Substitutions in a nanobody designed against an imine deaminase

The target was a reactive intermediate/imine deaminase from Paenibacillaceae: MTMEIKYGMDELPFAASSQSDSLLFVSGQGGTDPITGKITADDLEGQTILTLENITIILSQSGLTLEDIVKVNIYLKNRSDYEQFNRIYADIIPRPYPARTLIYCDLNFDLLVEIDVIAKLRK

The starting nanobody, numbered sequentially like the target, was: QLQLVESGGGLVQAGGSLRLSCTASGSTYAMGWFRQGPGKEREFVASIRFTGGYTYYVDSVKGRFTISRDNAKNTLYLQMNSLKSEDTAVYYCAAFGVDGPDSFIHWGKGTRVTVSS

Here is the predicted structure of the unmutated complex.
Amino acid sequence: MTMEIKYGMDELPFAASSQSDSLLFVSGQGGTDPITGKITADDLEGQTILTLENITIILSQSGLTLEDIVKVNIYLKNRSDYEQFNRIYADIIPRPYPARTLIYCDLNFDLLVEIDVIAKLRK
Amino acid sequence: QLQLVESGGGLVQAGGSLRLSCTASGSTYAMGWFRQGPGKEREFVASIRFTGGYTYYVDSVKGRFTISRDNAKNTLYLQMNSLKSEDTAVYYCAAFGVDGPDSFIHWGKGTRVTVSS
């Protein structure tokens, strides 16, 4: 049996991504499990890895990879996570690095990190 | 299309062990096991992500079940130890995949596990 599932996006007033001209705008992602939709990683490392993997999944639906990202917006819950986040981020995001904004703010549920990206579509 | 083939179910005494297998015909981002006991809704058991091998378990199986993956054989495993009667269920392999612009969960046909006291 094959089942199509959208992770929260079909029930909420926003899309996983939206295209305008040559750009793809990806909605903020958290470290949700693509099968269950639940946040099951309790630490920053797990949540960051899963968040970036979920972004990778969305990009792949438009034929893109992390190499196509031109802007990253990062929302961290805790200031103390900055150094660990950067180590994990640098290990995953390919060079040359895209433009980036990082701020600290409260997040939904038990999220420690949320990330959205803008990517360039291939011609 | 992604295909999932499960095996390893059977009848086992309480306290015993079984190892379930699920072979996938293609690449996945995440795989997991669900189960459906008599008269119950299908419930999550365990999952593993393609990247980093991150695993997640429902509380009732932590310490008793271990999910793992053999990348060379493209096979998902569930090692079930210290089995209890409440573990009796049909166990389904699930895999998250992307087919062009669409994403979906693929399900196996299930393998039955019966734990007798």
């Amino acid at each position: 049996m094959t089942m199509e599932i959208k992770y929260g996006m079909d029930e909420l007033p926003f899309a996983a991504s939206s295209q305008s001209d040559s750009l793809l705008f990806v909605s903020g992602q958290g470290g949700t499990d693509p099968i269950t939709g639940k946040i099951t990683a309790d630490d920053l490392e797990g949540q960051t890895i899963l968040t970036l993997e979920n972004i990778t999944i969305i990009l792949s639906q438009s034929g893109l990879t992390l190499e196509d990202i031109v802007k990253v917006n990062i929302y961290l819950k805790n200031r103390s996570d900055y150094e660990q986040f950067n180590r994990i981020y640098a290990d995953i995001i390919p060079r040359p690095y895209p433009a980036r904004t990082l701020i600290y703010c409260d997040l939904n549920f038990d999220l420690l990190v949320e990330i959205d990206v803008i990517a360039k579509l291939r011609k | 299309q992604l295909q999932l083939v499960e095996s390893g179910g059977g009848l086992v005494q309480a306290g015993g062990s079984l190892r379930l297998s699920c072979t996938a015909s293609g690449s996945t981002y995440a795989m997991g096991w669900f189960r459906q006991g008599p008269g119950k809704e299908r419930e999550f058991v365990a999952s593993i992500r393609f990247t980093g091998g991150y695993t997640y378990y429902v509380d009732s199986v932590k310490g008793r079940f271990t999910i793992s993956r053999d990348n060379a054989k493209n096979t998902l495993y569930l090692q079930m130890n210290s089995l209890k009667s409440e573990d009796t269920a049909v166990y389904y392999c699930a895999a998250f995949g992307v087919d062009g612009p669409d994403s979906f969960i693929h399900w196996g046909k299930g393998t039955r596990v019966t734990v007798s006291s």

Every structure and binding effect here was computed, and none was measured.

We begin with the binder carrying Ser47→Lys/Gly100→Asn/Phe104→Leu, which was predicted to bind far worse than the starting design, our reference. The binder's Phe104 had rested against target Glu4, while Ser47 and Gly100 had only grazed the surface. The variant could not be placed reliably, so its contacts offered no explanation.

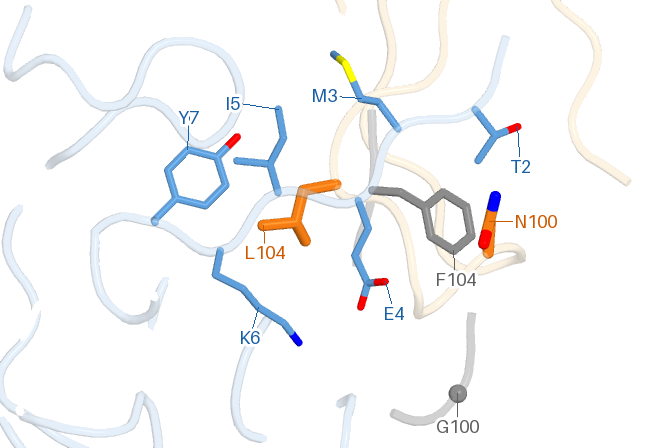
Phe104→Leu and Gly100→Asn overlaid on the earlier pose near target Glu4, with old side chains gray, new ones orange and target residues blue. Throughout, dashed lines are the polar contacts of just the one model drawn; the text goes by what most predictions agree on, which may be fewer bonds.

When Tyr29→Ala/Arg49→Lys/Tyr56→Met was applied, predicted binding weakened sharply. The binder's Tyr29 had touched target Ile57 and Ser60, and its Tyr56 target Thr40. Its Arg49 had formed a salt bridge with target Glu53 and hydrogen bonds to Asn54 and the Thr32 backbone. Again, no trustworthy pose emerged.

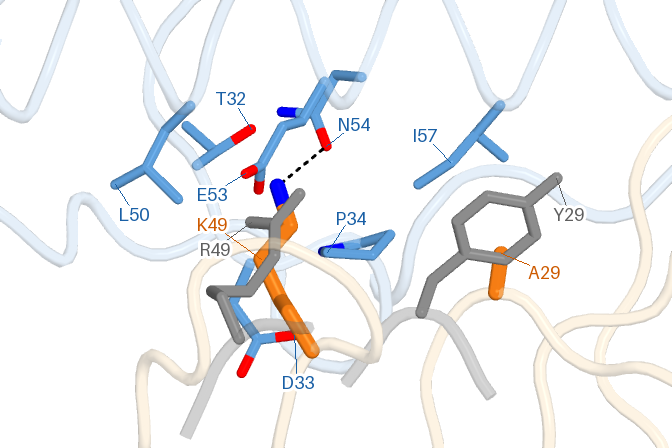
Arg49→Lys and Tyr29→Ala beside target Thr32, Glu53, Asn54 and Ile57.

Following Arg49→Tyr/Phe104→Ser/Ile105→Val, the binder was expected to bind about as strongly as before. Tyr49 gave up the salt bridge but hydrogen-bonded to target Asp33, and the two smaller side chains let go of target Glu4 and Ile5. The binder shifted, bringing its Ala30 backbone into a hydrogen bond with target Glu53, which may have compensated. The reference stayed.

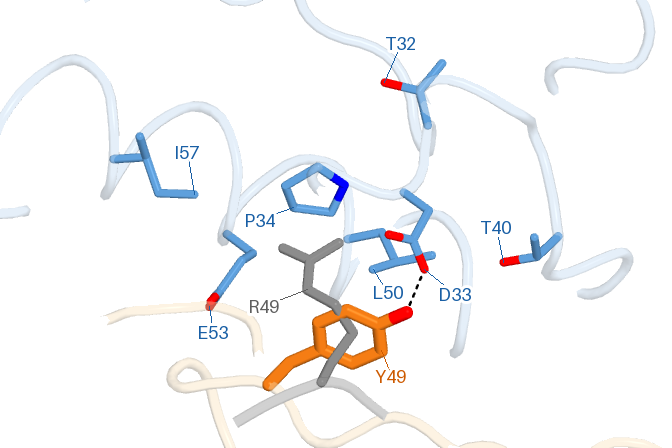
Arg49→Tyr among target Asp33, Leu50 and Glu53.

In the Ala30→Val/Gly52→Ser/Ile105→Thr variant, predicted recognition of the target was better. Binder position 52, previously without a steady contact, now hydrogen-bonded to target Glu53 through both backbone and side chain. Position 30 moved from target Ile35 to Pro34, and position 105 kept Ile35 but lost Ile5. A hydroxyl suits a carboxylate, though serine's contribution was not isolated. This variant became the reference.

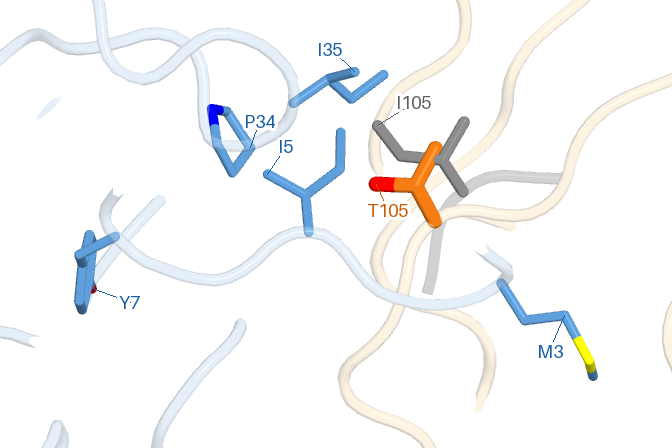
Ile105→Thr near target Ile5 and Ile35.

Modelled binding by the Val30→Leu/Tyr54→Met/Phe104→His variant resembled that of the reference. Leucine reached target Ile35 as well as Pro34. Methionine kept tyrosine's contacts with target Gly46 and Leu50, trading Ala41 for Ile49, so an aromatic ring may be optional there. Position 104 had no steady contact either way. None of these was kept.

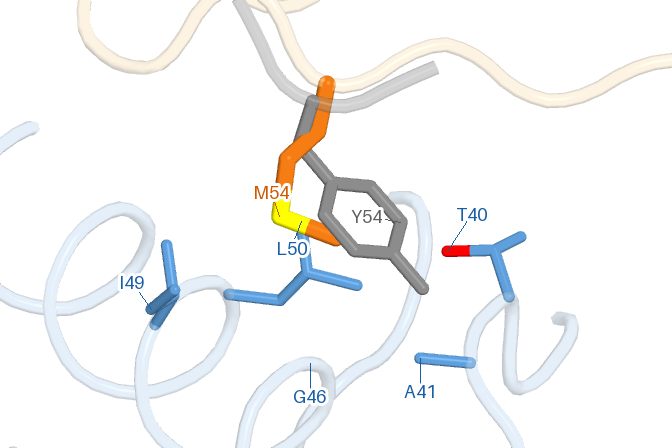
Tyr54→Met beside target Ala41, Gly46, Ile49 and Leu50.

With Thr55→Pro present, the binder's predicted hold tightened. Neither residue made steady contact with the target, so the effect seemed indirect, perhaps through proline restricting the backbone between the binder's Tyr54 and Tyr56. Elsewhere, its Tyr29 gained a hydrogen bond to target Ser60 and its Val98 met target Gln61, while some other packing was lost. Pro55 joined the reference.

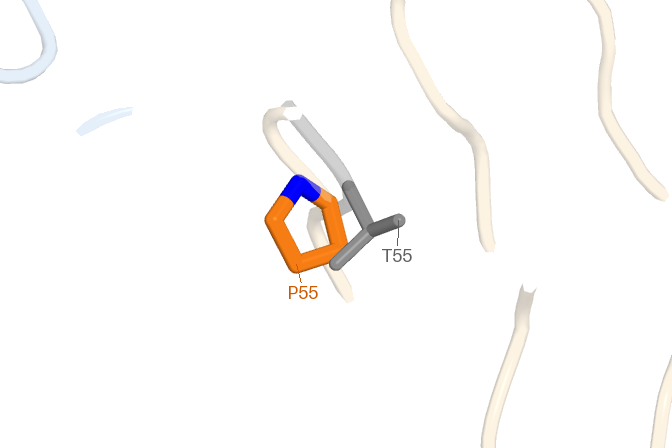
Thr55→Pro, with no target residue close enough to draw.

Next came Tyr29→Phe/Gly97→Ala/Ser103→Ala, which outperformed the reference in computed binding. Phe29 stayed against target Ile57 but, lacking the hydroxyl, lost the hydrogen bond to Ser60. Binder position 97 still had no steady contact, and 103 still only brushed target Gln61. The contacts did not explain the gain. All three were carried forward.

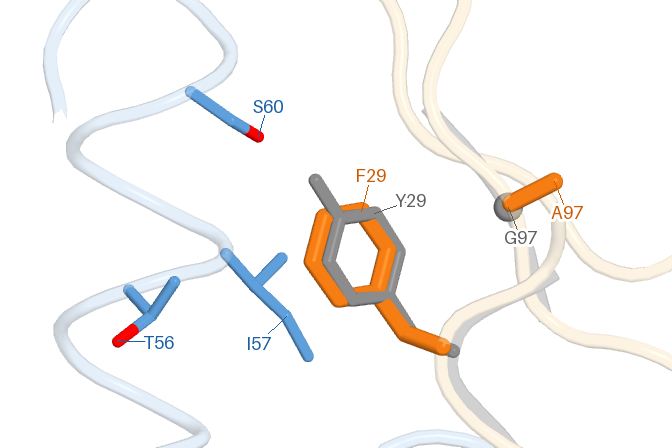
Tyr29→Phe and Gly97→Ala with target Thr56, Ile57 and Ser60.

When Arg49→Tyr was applied alone, predicted binding weakened greatly. Tyrosine preserved the packing against target Leu50 and Glu53 and the hydrogen bonds to Thr32 and Asn54, but not the salt bridge. The positive charge therefore probably mattered in this pose. Tyrosine had been tolerated earlier, but amid different residues and in a shifted pose.

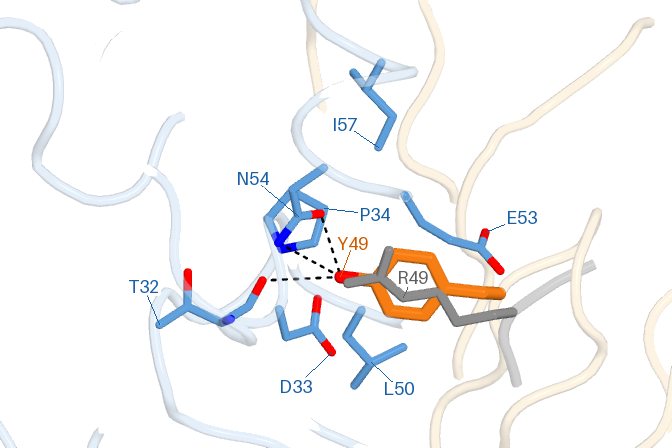
Arg49→Tyr facing target Thr32, Leu50, Glu53 and Asn54.

Following Ser47→Arg/Ala94→Met/Gly100→Thr, the modelled binder bound much more weakly. Arg47 replaced serine's hydrogen bond to target Asp33 with a salt bridge, Met94 reached target Ile35, and Thr100 made no steady contact. The pose moved, however, and the binder's Val30, Phe34 and Tyr54 lost target Pro34, Thr36 and Ala41, respectively. The added bulk may have unseated it.

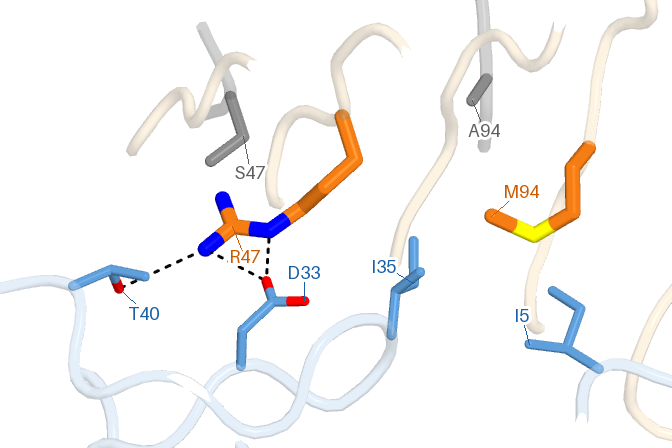
Ser47→Arg and Ala94→Met near target Asp33, Ile35 and Thr40.

In the Tyr54→Thr/Tyr56→His/Phe96→Tyr variant, computed recognition was far poorer. His56 and Tyr96 kept their predecessors' partners, but the short threonine lost target Ala41, Gly46 and Leu50. The binder also shifted, breaking the hydrogen bonds from its Ser52 to target Glu53. Either loss could have contributed.

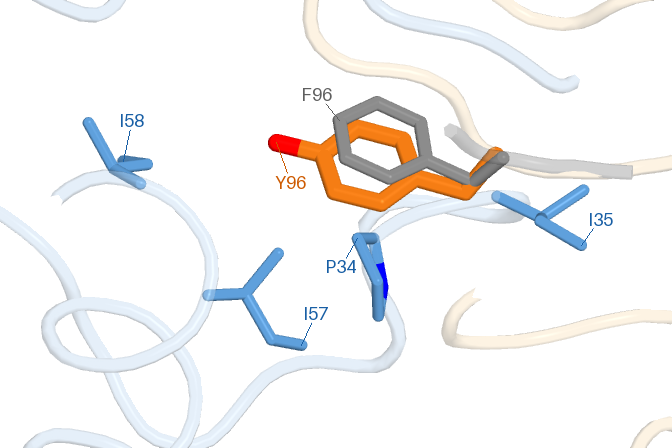
Phe96→Tyr near target Pro34, Ile35 and Ile57, with the old binder overlaid on the new pose.

Predicted binding by the Phe96→Tyr/Gly100→Ser/Thr105→Val variant trailed that of the reference. Ser100 added hydrogen bonds to the target backbone at Ser60 and Gln61, and Val105 kept target Ile35. Tyr96, like phenylalanine, lay against target Pro34, Ile35 and Ile57. No lost contact explained the decline, although a hydroxyl may sit poorly on that nonpolar patch.

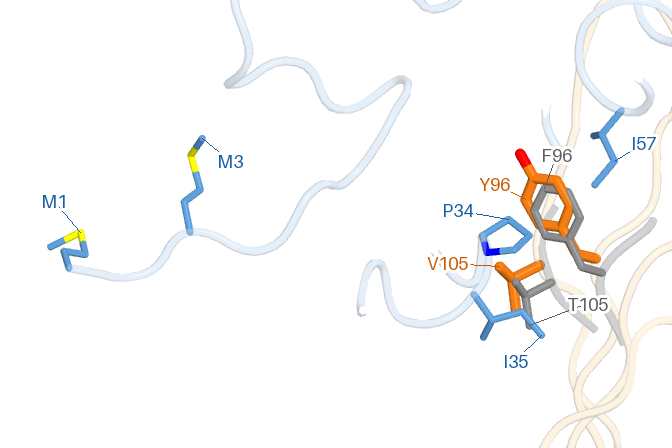
Phe96→Tyr and Thr105→Val beside target Pro34, Ile35 and Ile57.

With Ser47→Arg on its own, the binder's modelled hold loosened. Arginine again formed a salt bridge with target Asp33 and a hydrogen bond to Thr40. Meanwhile the binder's Phe34, Tyr54 and Phe96 lost target Thr36, Leu50 and Ile35, respectively. The small serine apparently served Asp33 without disturbing the surrounding packing.

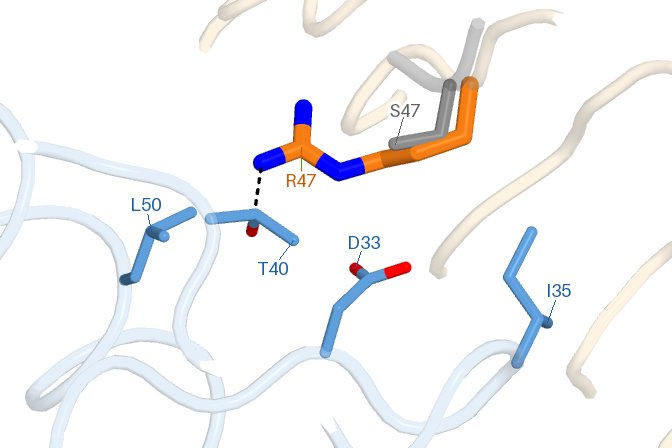
Ser47→Arg among target Asp33, Ile35, Thr40 and Leu50.

Now consider Val30→Glu/Arg49→Ser/Tyr56→Arg, which fell far short of the reference in predicted binding. Glu30 put a negative charge near target Asp33 and Glu53, while Ser49 lost arginine's salt bridge and hydrogen bonds. The binder's Ser52 also released target Glu53. A new salt bridge from Arg56 to target Asp33 apparently could not compensate.

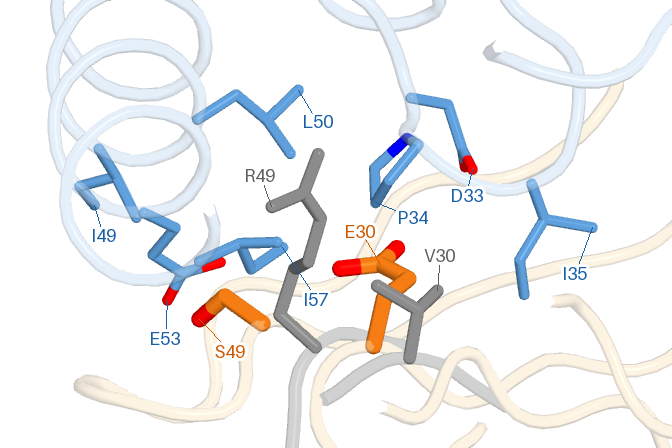
Arg49→Ser and Val30→Glu near target Asp33, Pro34 and Glu53.

When Ala103→Ser was applied, computed binding persisted essentially unchanged. Both residues merely skimmed target Gln61. This reversal suggested that the earlier gain owed more to Phe29, Ala97 or both. The reference kept Ala103.

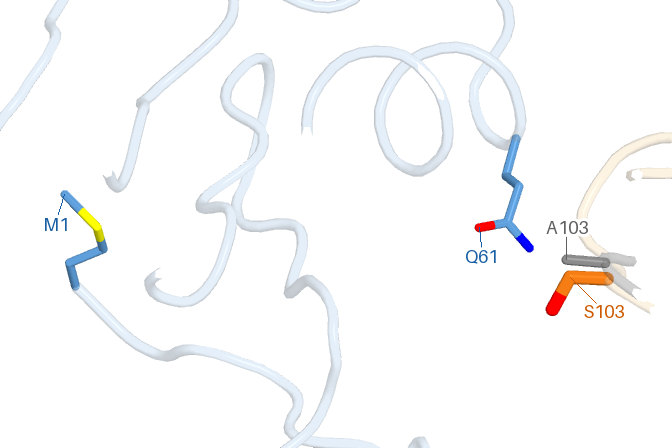
Ala103→Ser near target Met1 and Gln61.

Following Ser52→Arg/Ala95→Val/Asp102→Gln, the binder was predicted to bind far more weakly. Arg52 found target Ile49 and a salt bridge with Asp91, but surrendered serine's hydrogen bonds to Glu53. Binder positions 95 and 102 remained marginal. The exchange at 52 may have been costly, even though the binder's Thr51 picked up a hydrogen bond to target Glu53.

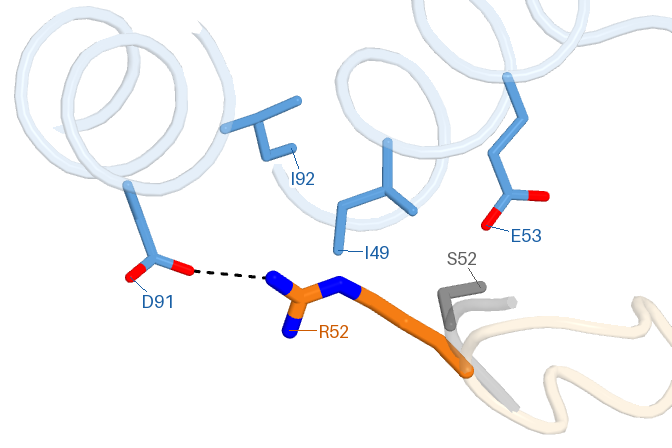
Ser52→Arg with target Ile49, Glu53 and Asp91.

In the Arg49→Phe/Thr51→Lys/Ala103→Glu variant, modelled recognition was poorer. Phe49 lay against target Asp33, Pro34, Leu50 and Glu53 but made none of arginine's polar bonds, while Lys51 and Glu103 scarcely reached the target. Packing alone seemed an incomplete replacement for arginine.

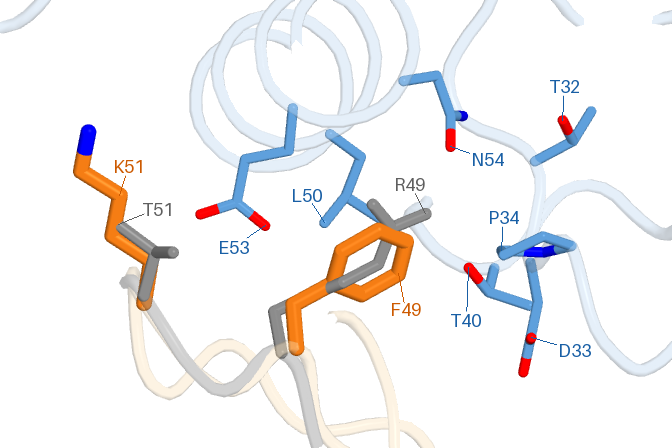
Arg49→Phe and Thr51→Lys near target Asp33, Pro34, Leu50 and Glu53.

Computed binding by the Ser52→Tyr/Tyr56→His/Gly100→Leu variant lagged far behind that of the reference. His56 kept target Thr40, and Leu100 settled against target Gln61. Tyr52 leaned on target Ile49 and Glu53 without serine's hydrogen bonds, again suggesting that a small donor suited this position.

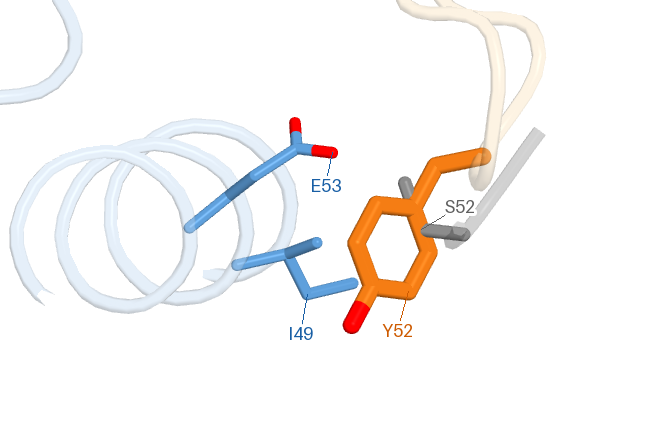
Ser52→Tyr beside target Ile49 and Glu53.

With Phe29→Tyr/Thr51→Ile/Asp102→Leu present, the predicted hold loosened drastically. The binder's Phe29 had rested on target Ile57, while its Thr51 and Asp102 had been peripheral. No dependable pose was found, leaving the cause unclear, especially as earlier references had accommodated Tyr29.

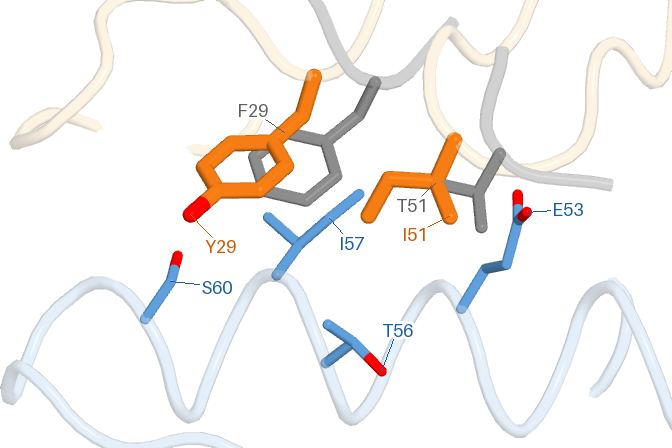
Phe29→Tyr and Thr51→Ile near target Glu53, Ile57 and Ser60.

The best design overall thus carried Tyr29→Phe/Ala30→Val/Gly52→Ser/Thr55→Pro/Gly97→Ala/Ser103→Ala/Ile105→Thr. It was predicted to bind far better than the starting nanobody, through a confidently modelled interface.

Its sequence was: QLQLVESGGGLVQAGGSLRLSCTASGSTFVMGWFRQGPGKEREFVASIRFTSGYPYYVDSVKGRFTISRDNAKNTLYLQMNSLKSEDTAVYYCAAFAVDGPDAFTHWGKGTRVTVSS

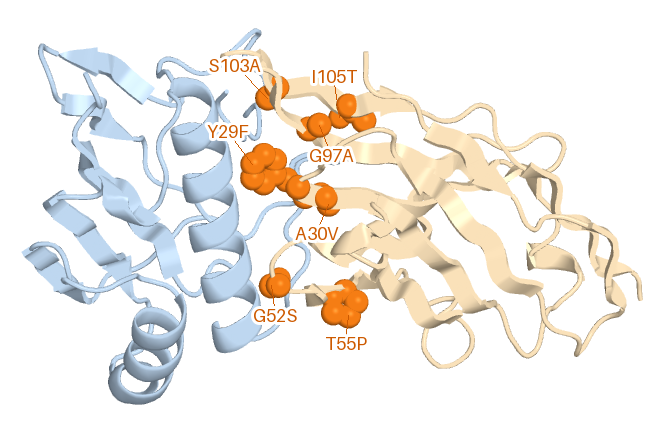
The final complex, with the target pale blue, the binder pale orange and the substituted side chains as orange spheres.

So what did this target want? Around its acidic residues, the predictions favored a binder with Arg49 and a small hydrogen-bonding Ser52 facing target Glu53, and a compact Ser47 facing target Asp33. They favored nonpolar cover for target Pro34, Ile35 and Ile57, supplied by the binder's Phe29, Val30, Phe34 and Phe96. They also favored a sizeable side chain at binder position 54 against target Gly46 and Leu50, with proline next to it at 55.

The predictions argued against arginine at binder position 47 and, in the final pose, against removing the charge at 49. Less certainly, because these came in combinations, they disfavored an acid at 30, bulk at 52, a short side chain at 54 and a hydroxyl at 96. Across these variants, they favored preserving the existing fit over adding a salt bridge at its expense.